Substitutions in a nanobody designed against a ferredoxin

The target is a ferredoxin from Hyphomonadaceae.

Target sequence: MAYRIHIHRRSTHWAKPSEGNITLDEVKALALKYPYLDFVEREERVGIGQCCGGKVCWTDDNILMGFQFAEGQLTADYVDDETVCRALYLAGLLKAKVQGDEGEFYRAGADGVEHYKS

Starting nanobody, numbered sequentially along the chain: QVQLQESGGGLVQAGGSLRLSCAASGRTSSIAVMGWFRQAPGKEREFVATVSLIDGDIVYADFVKGRFTLSRDNAKNMVYLQMNSLKPEDTAVYYCGAKTFPGYPRYIRLYGYWGQGTQVTVSS

Folding the sequences together gives this model.
């Protein structure tokens, strides 16, 4: 099972959607506003193993992975310090939080990323 | 990919000035942030100043205190660091760095492209 990080507006990423959603319209608007972002809309017949909502991608050369949009959240399967920094940047634009599968929340520190329990 | 080439380093007396230049070539349209870092002997490379090529925002390290000015050539692909009132503690190899992601300009680990560096030596 791959470790993932989630961008969400809930108390935890597994909380009920009624606690808060990032909307598909917000994600699309974000990609239109910023030239370093793209949104690859996914209907059902297109995708790299995921079929709902679509994927937020970075327009730089060496980024093959983005954040899958589903159920009011964004999720990344490939996680390293850079991906967490990118997640924190997106979360700032969306007024959202970044949380890993083990329940830890992330924030920017002086020299990198930090995690904490809320 | 992206190649970065620094120039303008050298030996200067304390209180003097130098102007560093960085030229970017290759896939320069992918660059979001470009700027300067430095590494003194026995120390870690540290942030000096960067500019966003997306919105023009410039960020300086606290130790700069108005002594250095970052600028960008409107012909694109060039950034300059005007260093005034130089002190011996400014002695370092100065590196041009670039990244393709606009956030967190101070986080050196996010920079994927580097020049070979240019030596700046400030004598007392």
């Amino acid at each position: 099972m791959a470790y993932r990080i989630h961008i969400h507006r809930r108390s935890t990423h597994w909380a009920k959607p009624s606690e808060g959603n990032i909307t598909l319209d917000e994600v699309k608007a974000l990609a239109l506003k910023y030239p370093y972002l793209d949104f690859v809309e996914r209907e059902e017949r297109v995708g790299i193993g995921q079929c709902c909502g679509g994927k937020v991608c970075w327009t730089d050369d060496n980024i093959l992975m983005g954040f899958q949009f589903a159920e009011g959240q964004l999720t990344a399967d490939y996680v390293d310090d850079e991906t967490v920094c990118r997640a924190l940047y997106l979360a700032g634009l969306l007024k959202a939080k970044v949380q890993g599968d083990e329940g830890e929340f992330y924030r920017a520190g002086a020299d990198g990323v930090e995690h904490y329990k809320s | 990919q992206v190649q970065l080439q620094e120039s303008g380093g050298g030996l200067v007396q304390a209180g003097g000035s130098l102007r560093l230049s960085c030229a970017a070539s290759g896939r320069t349209s992918s660059i979001a942030v470009m700027g300067w870092f430095r590494q003194a002997p026995g120390k870690e490379r540290e942030f000096v100043a960067t500019v966003s090529l997306i919105d023009g925002d410039i960020v300086y390290a606290d130790f700069v205190k108005g002594r250095f000015t970052l600028s960008r050539d409107n012909a694109k692909n060039m950034v300059y660091l005007q260093m005034n009132s130089l002190k011996p503690e400014d002695t370092a190899v100065y590196y041009c760095g670039a990244k393709t992601f606009p956030g967190y300009p101070r986080y050196i680990r996010l920079y994927g492209y580097w020049g070979q560096g240019t030596q700046v030596t400030v004598s007392s």

Every structure and every change in binding described here is a computed prediction, not a measurement.

1. Q: How does the starting nanobody fare with S30I in CDR1 and Y104F and P105Q in CDR3? A: The variant ranks higher and becomes the parent for what follows. Where S30 has no steady partner, I30 rests against target D60. F104 keeps the tyrosine's contacts with target C85, L88 and A108, a largely nonpolar patch that seems not to need a hydroxyl, and position 105 stays unengaged. Binder R27 gains a hydrogen bond to the backbone of target T59, while binder F101 leaves target Y89. No single substitution can take the credit.

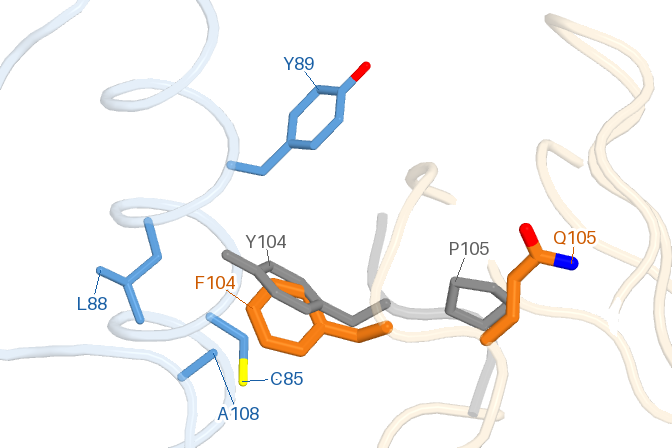
Y104F and P105Q, with old side chains gray, new ones orange, and target C85, L88, Y89 and A108 blue. Throughout, dashed lines are the polar contacts of just the one model drawn; the description keeps to bonds found in a majority of the models.

2. Q: What does Y107K do in CDR3? A: It ranks lower, so the parent stays. The tyrosine lies against target loop residues D111 and G112, whereas the lysine reaches a target helix, pairing with D81 and touching C85. The pose shifts, and although some contacts form, binder R27 loses target T59 and D61, and binder I54 loses target Y36. The new salt bridge apparently does not repay the rearrangement.

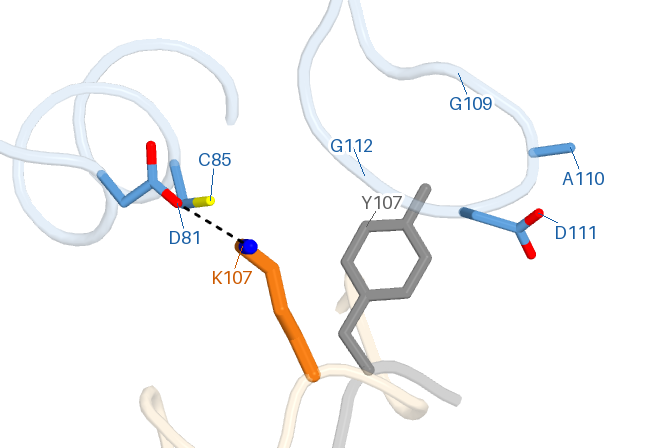
Y107K beside target D81, C85, D111 and G112.

3. Q: What follows from the CDR3 substitution F101Q? A: The variant ranks far lower and is dropped. F101 sits against target W58, C85 and R86, between a strand and a helix. With glutamine, no reliable binding pose emerges, suggesting that a polar amide cannot replace the ring's hydrophobic contact.

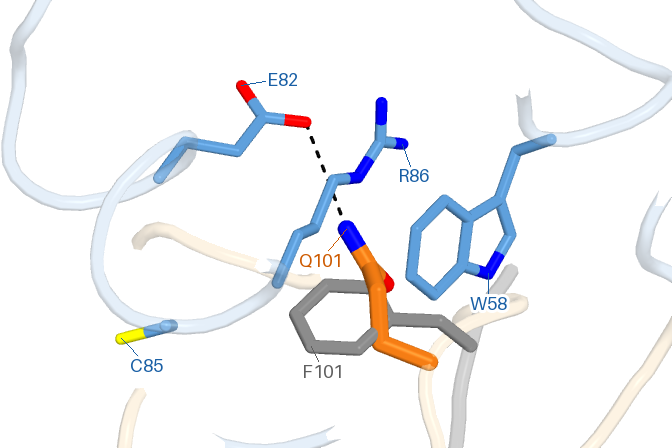
F101Q with target W58, E82, C85 and R86.

4. Q: How does F101Y compare with the parent? A: It ranks far lower and is set aside. Tyrosine keeps target W58 and R86 but loses C85. Despite new contacts elsewhere, binder R27 parts from target T59 and D61, and binder T100 loses its hydrogen bond to target D60. The added hydroxyl may be too bulky or too polar for this site.

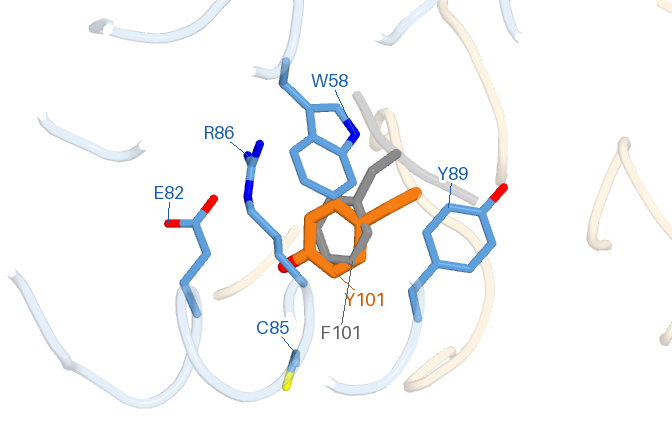
F101Y among target W58, C85, R86 and Y89.

5. Q: What happens when G103K and Y107L enter CDR3 together? A: The variant ranks far higher and is the new parent. Position 103 only grazes target Y89 before and after, while L107 keeps target G112 and gives up D111. In CDR1, I30 and A32 settle against target Y36, and R27 exchanges its bond to the target T59 backbone for another hydrogen bond to that residue. Added nonpolar contact may outweigh the loss of R27's salt bridge to target D61 and binder T100's hydrogen bond to target D60, but the two substitutions cannot be judged separately.

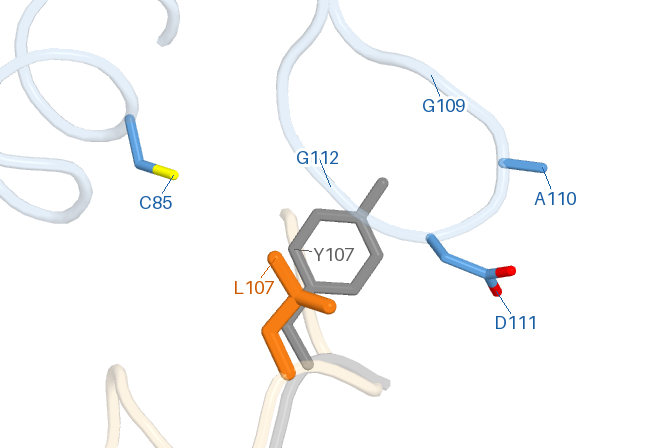
Y107L near target C85, D111 and G112.

6. Q: Where does a variant with T100H, F101Y and R109Y rank? A: Far lower, leaving the parent in place. H100 preserves the threonine's hydrogen bonds to target W58 and also leans on it. However, Y101 again loses target C85, Y109 replaces a salt bridge to target D81 with simple contact, and binder R27 loses target T59. The earlier result for F101Y alone makes it a likely contributor.

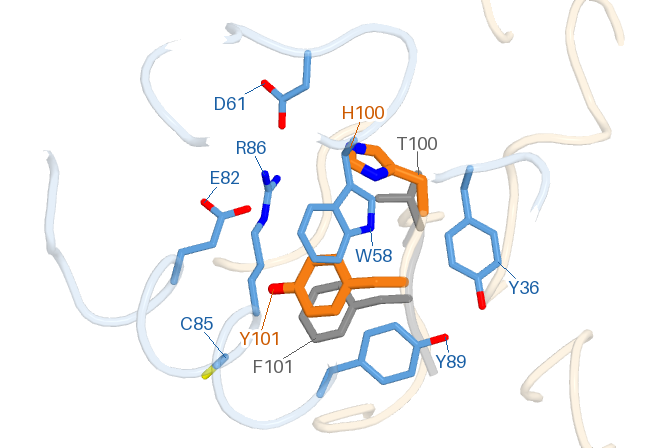
F101Y and T100H with target residues including W58, C85, R86 and Y89.

7. Q: What is the effect of S29L with I30S in CDR1? A: The pair ranks far lower and is discarded. Position 29 still only brushes target P35. S30 keeps target Y36 but loses D60, while binder A32 and I54 come off Y36 and binder R27 loses target T59. Isoleucine's bulk may help seat this side of the nanobody, though S29L could share the blame.

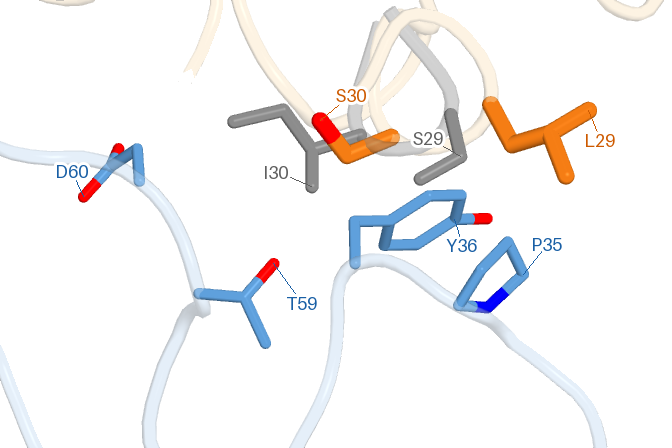
I30S and S29L beside target P35, Y36, T59 and D60.

8. Q: And S29Y on its own? A: It ranks lower, so serine stays. Serine makes only glancing contact with target P35, and tyrosine does little more, skimming P35 and Y36. These contacts do not explain the drop.

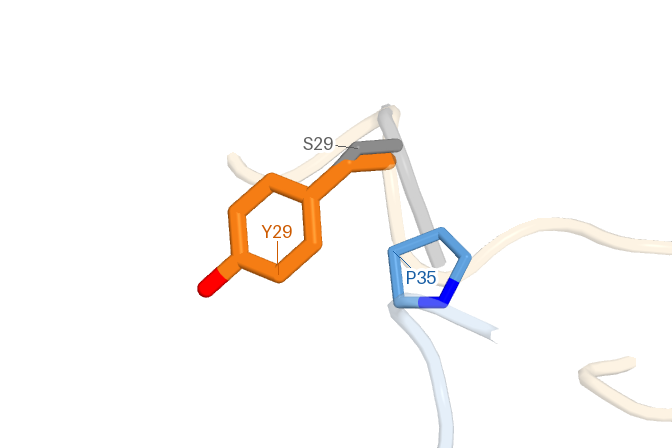
S29Y next to target P35.

9. Q: How does the parent respond to F101R? A: This variant ranks far lower and is not kept. The parent's F101 touches target W58, C85, R86 and Y89, but the arginine variant cannot be placed with confidence. A positive charge is probably costly to bury among those rings and beside target R86, itself positive.

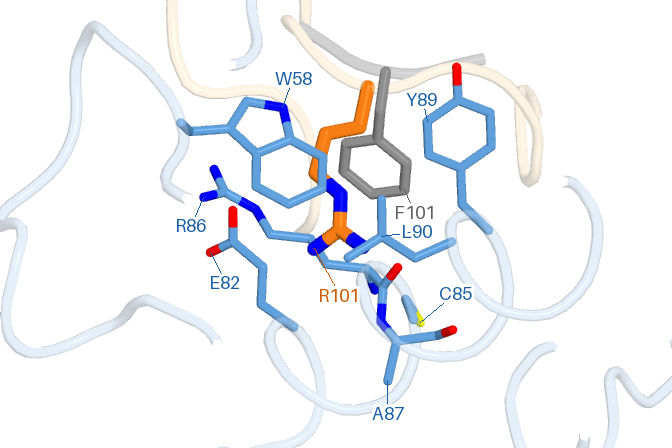
F101R laid onto the parent's pose, with target W58, C85, R86 and Y89.

10. Q: What comes of combining K103G, L107I and R109Q? A: The combination ranks lower, and the parent stands. G103 loses the light touch on target Y89, and I107 merely skims target D111 and G112, where leucine rests on G112. Q109 gives up the salt bridge to target D81 for a faint contact with E82. Any of these losses could contribute.

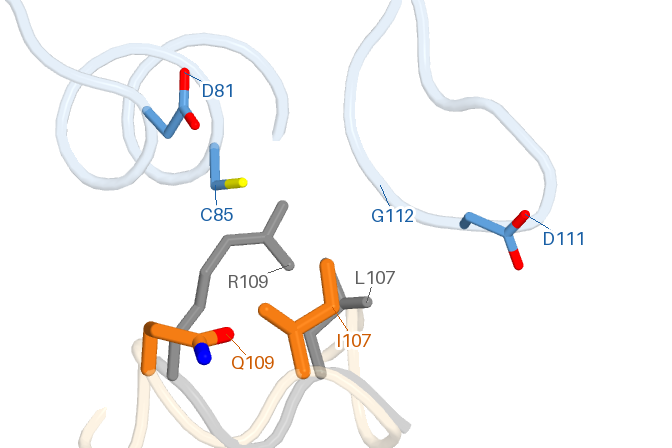
L107I and R109Q with target D81, C85, D111 and G112.

11. Q: What does F101L do? A: It ranks higher and is carried forward as the parent. Leucine keeps the ring's contacts with target W58, C85, R86 and Y89, while binder T100 now rests on target D60 and binder K103 on target Y89. Aromaticity is evidently unnecessary here, and a smaller hydrophobic side chain may let its neighbours settle closer.

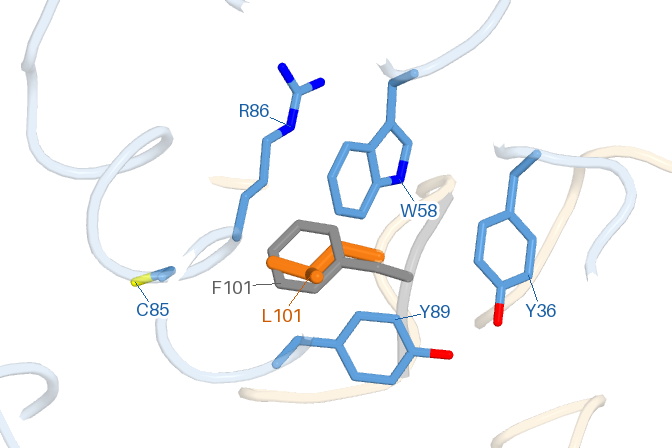
F101L among target Y36, W58, C85, R86 and Y89.

12. Q: How do S29D, I30G and T100V fare together? A: They rank far lower and are dropped. D29 stays at the fringe of target P35, while G30 loses target D60 and scarcely reaches Y36. V100 touches target W58 and D60 but lacks the backbone hydrogen bond to W58. Binder R27 and Y113 also lose hydrogen bonds, and binder I54 leaves target Y36, suggesting a general loosening.

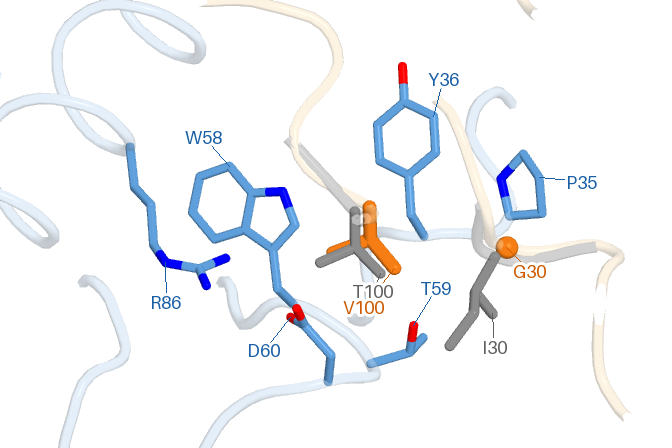
T100V and I30G near target Y36, W58, T59 and D60.

13. Q: What about I30M, P102R and F104I? A: The variant ranks far lower, so none is kept. In the parent, I30 meets target Y36 and D60, P102 meets target Y36 and Y89, and F104 covers target C85, L88 and A108. The variant has no dependable pose. Replacing a rigid proline with a long, charged side chain could disturb CDR3, but that substitution is not tested alone.

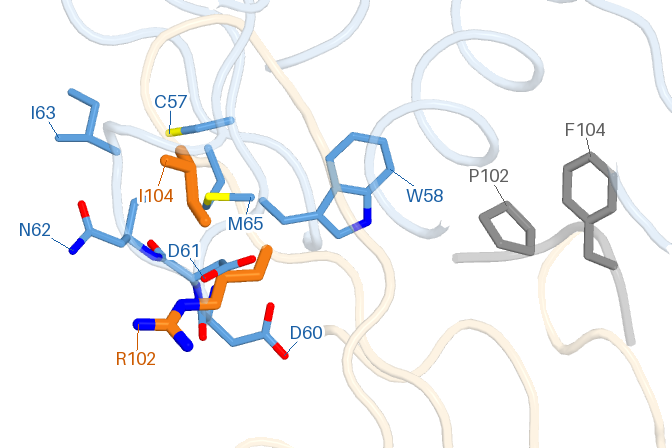
F104I and P102R laid onto the parent's pose, with target W58, D60, D61 and I63.

14. Q: Where does L101V with L110N rank? A: Far lower than the parent, which remains. L101 and L110 both touch target C85 in the parent, with L110 also against target E82. The variant's placement is uncertain. Valine's shorter reach, asparagine's polarity or both may undermine hydrophobic contact along this helix.

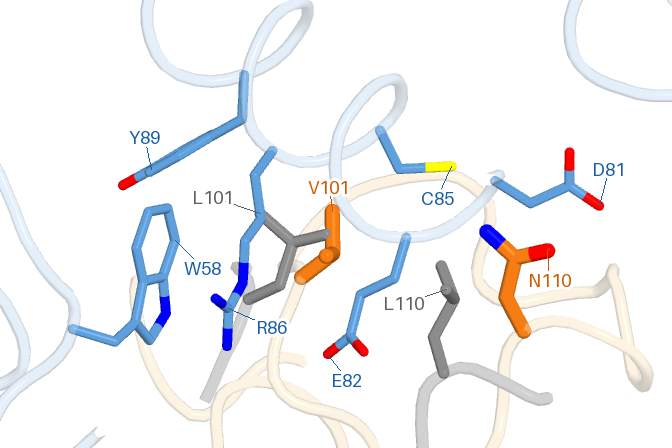
L101V and L110N beside target W58, E82, C85 and R86.

15. Q: What results from S29D, I30S and K103G? A: The variant ranks far lower and is set aside. Position 29 remains marginal at target P35, S30 loses target D60, and G103 loses target Y89. Binder R27 and Y113 trade hydrogen bonds for plain contact, and binder I54 leaves target Y36. The result again suggests that position 30 benefits from bulk, without isolating it.

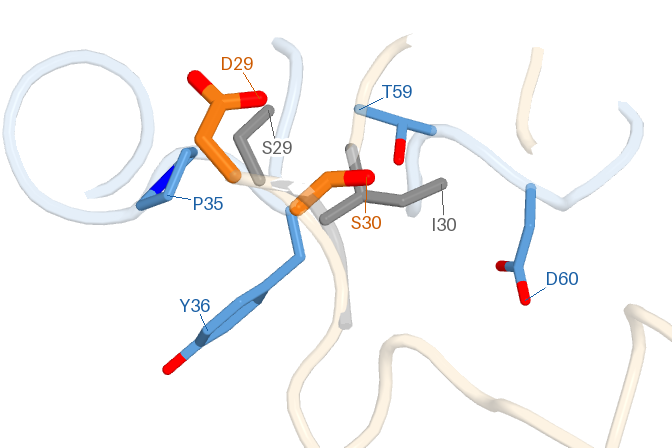
I30S and S29D with target P35, Y36, T59 and D60.

16. Q: How does a variant carrying A32P, L101I and L110R compare? A: It ranks far lower and is discarded. The parent uses A32 against target Y36, L101 against the site around target W58, and L110 against target E82 and C85. No trustworthy pose is found for the variant. Proline's backbone constraint, isoleucine's different branching or arginine's size and charge could each be responsible.

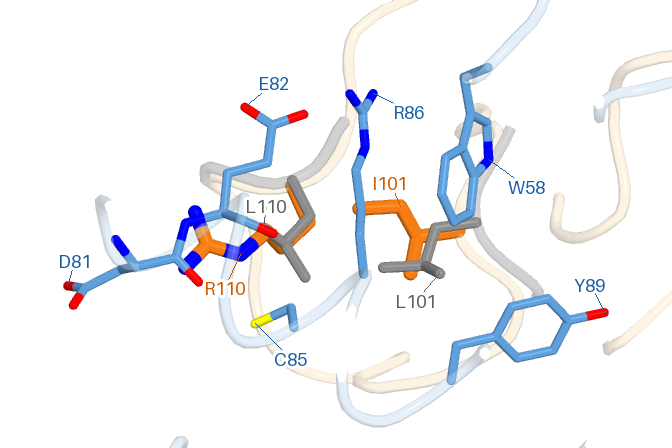
L101I and L110R near target W58, E82, C85 and Y89.

17. Q: What happens with R27D in CDR1? A: It ranks far lower, and arginine stays. R27 hydrogen bonds to target T59, whereas the aspartate variant has no reliable placement. Aspartate is shorter and negatively charged, so it probably forfeits that bond and is repelled by target D60 and D61.

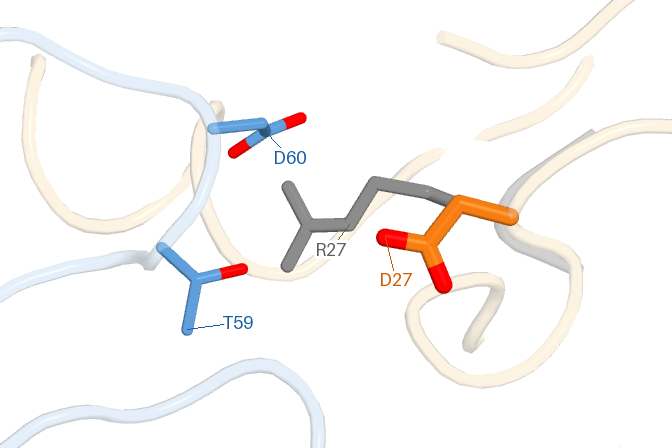
R27D laid onto the parent's pose, beside target T59 and D60.

The best design overall is variant 11, which carries S30I, F101L, G103K, Y104F, P105Q and Y107L. It ranks far higher than the starting nanobody, and its interface is predicted with confidence.

Final sequence: QVQLQESGGGLVQAGGSLRLSCAASGRTSIIAVMGWFRQAPGKEREFVATVSLIDGDIVYADFVKGRFTLSRDNAKNMVYLQMNSLKPEDTAVYYCGAKTLPKFQRLIRLYGYWGQGTQVTVSS

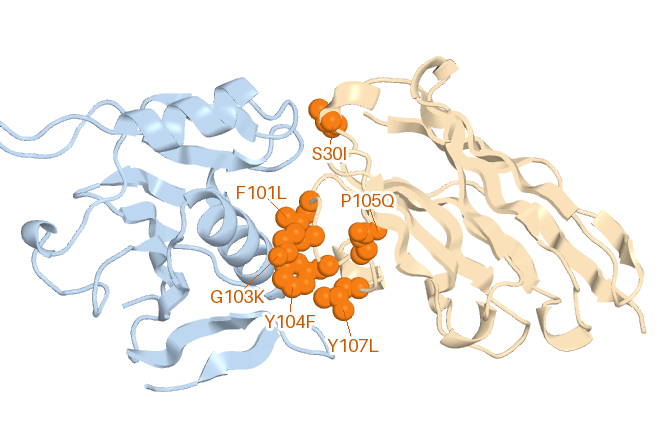
The whole final complex, with the target pale blue, the binder pale orange and side chains that differ from the start as orange spheres.

The predictions favor a hydrophobic centre built on CDR3. Binder position 101, facing target W58, C85, R86 and Y89, does best with leucine and accepts phenylalanine. Around it, P102 meets target Y36 and Y89, F104 covers target C85, L88 and A108, and L110 lies on target E82 and C85. Binder K103 and L107, against target Y89 and G112 respectively, are favored as a pair. A second nonpolar cluster, binder I30, A32 and I54, gathers on target Y36.

Around these patches, the predictions favor polar partners: binder R27 for target T59, R109 for target D81, Y113 for target D60, and a backbone hydrogen bond from T100 to target W58.

The clearest things to avoid are glutamine, arginine or tyrosine at binder position 101 and aspartate at 27, followed by lysine at 107 and tyrosine at 29. The predictions also disfavor shrinking I30, replacing P102 or R109, and making position 110 polar, although that evidence comes only from combined substitutions.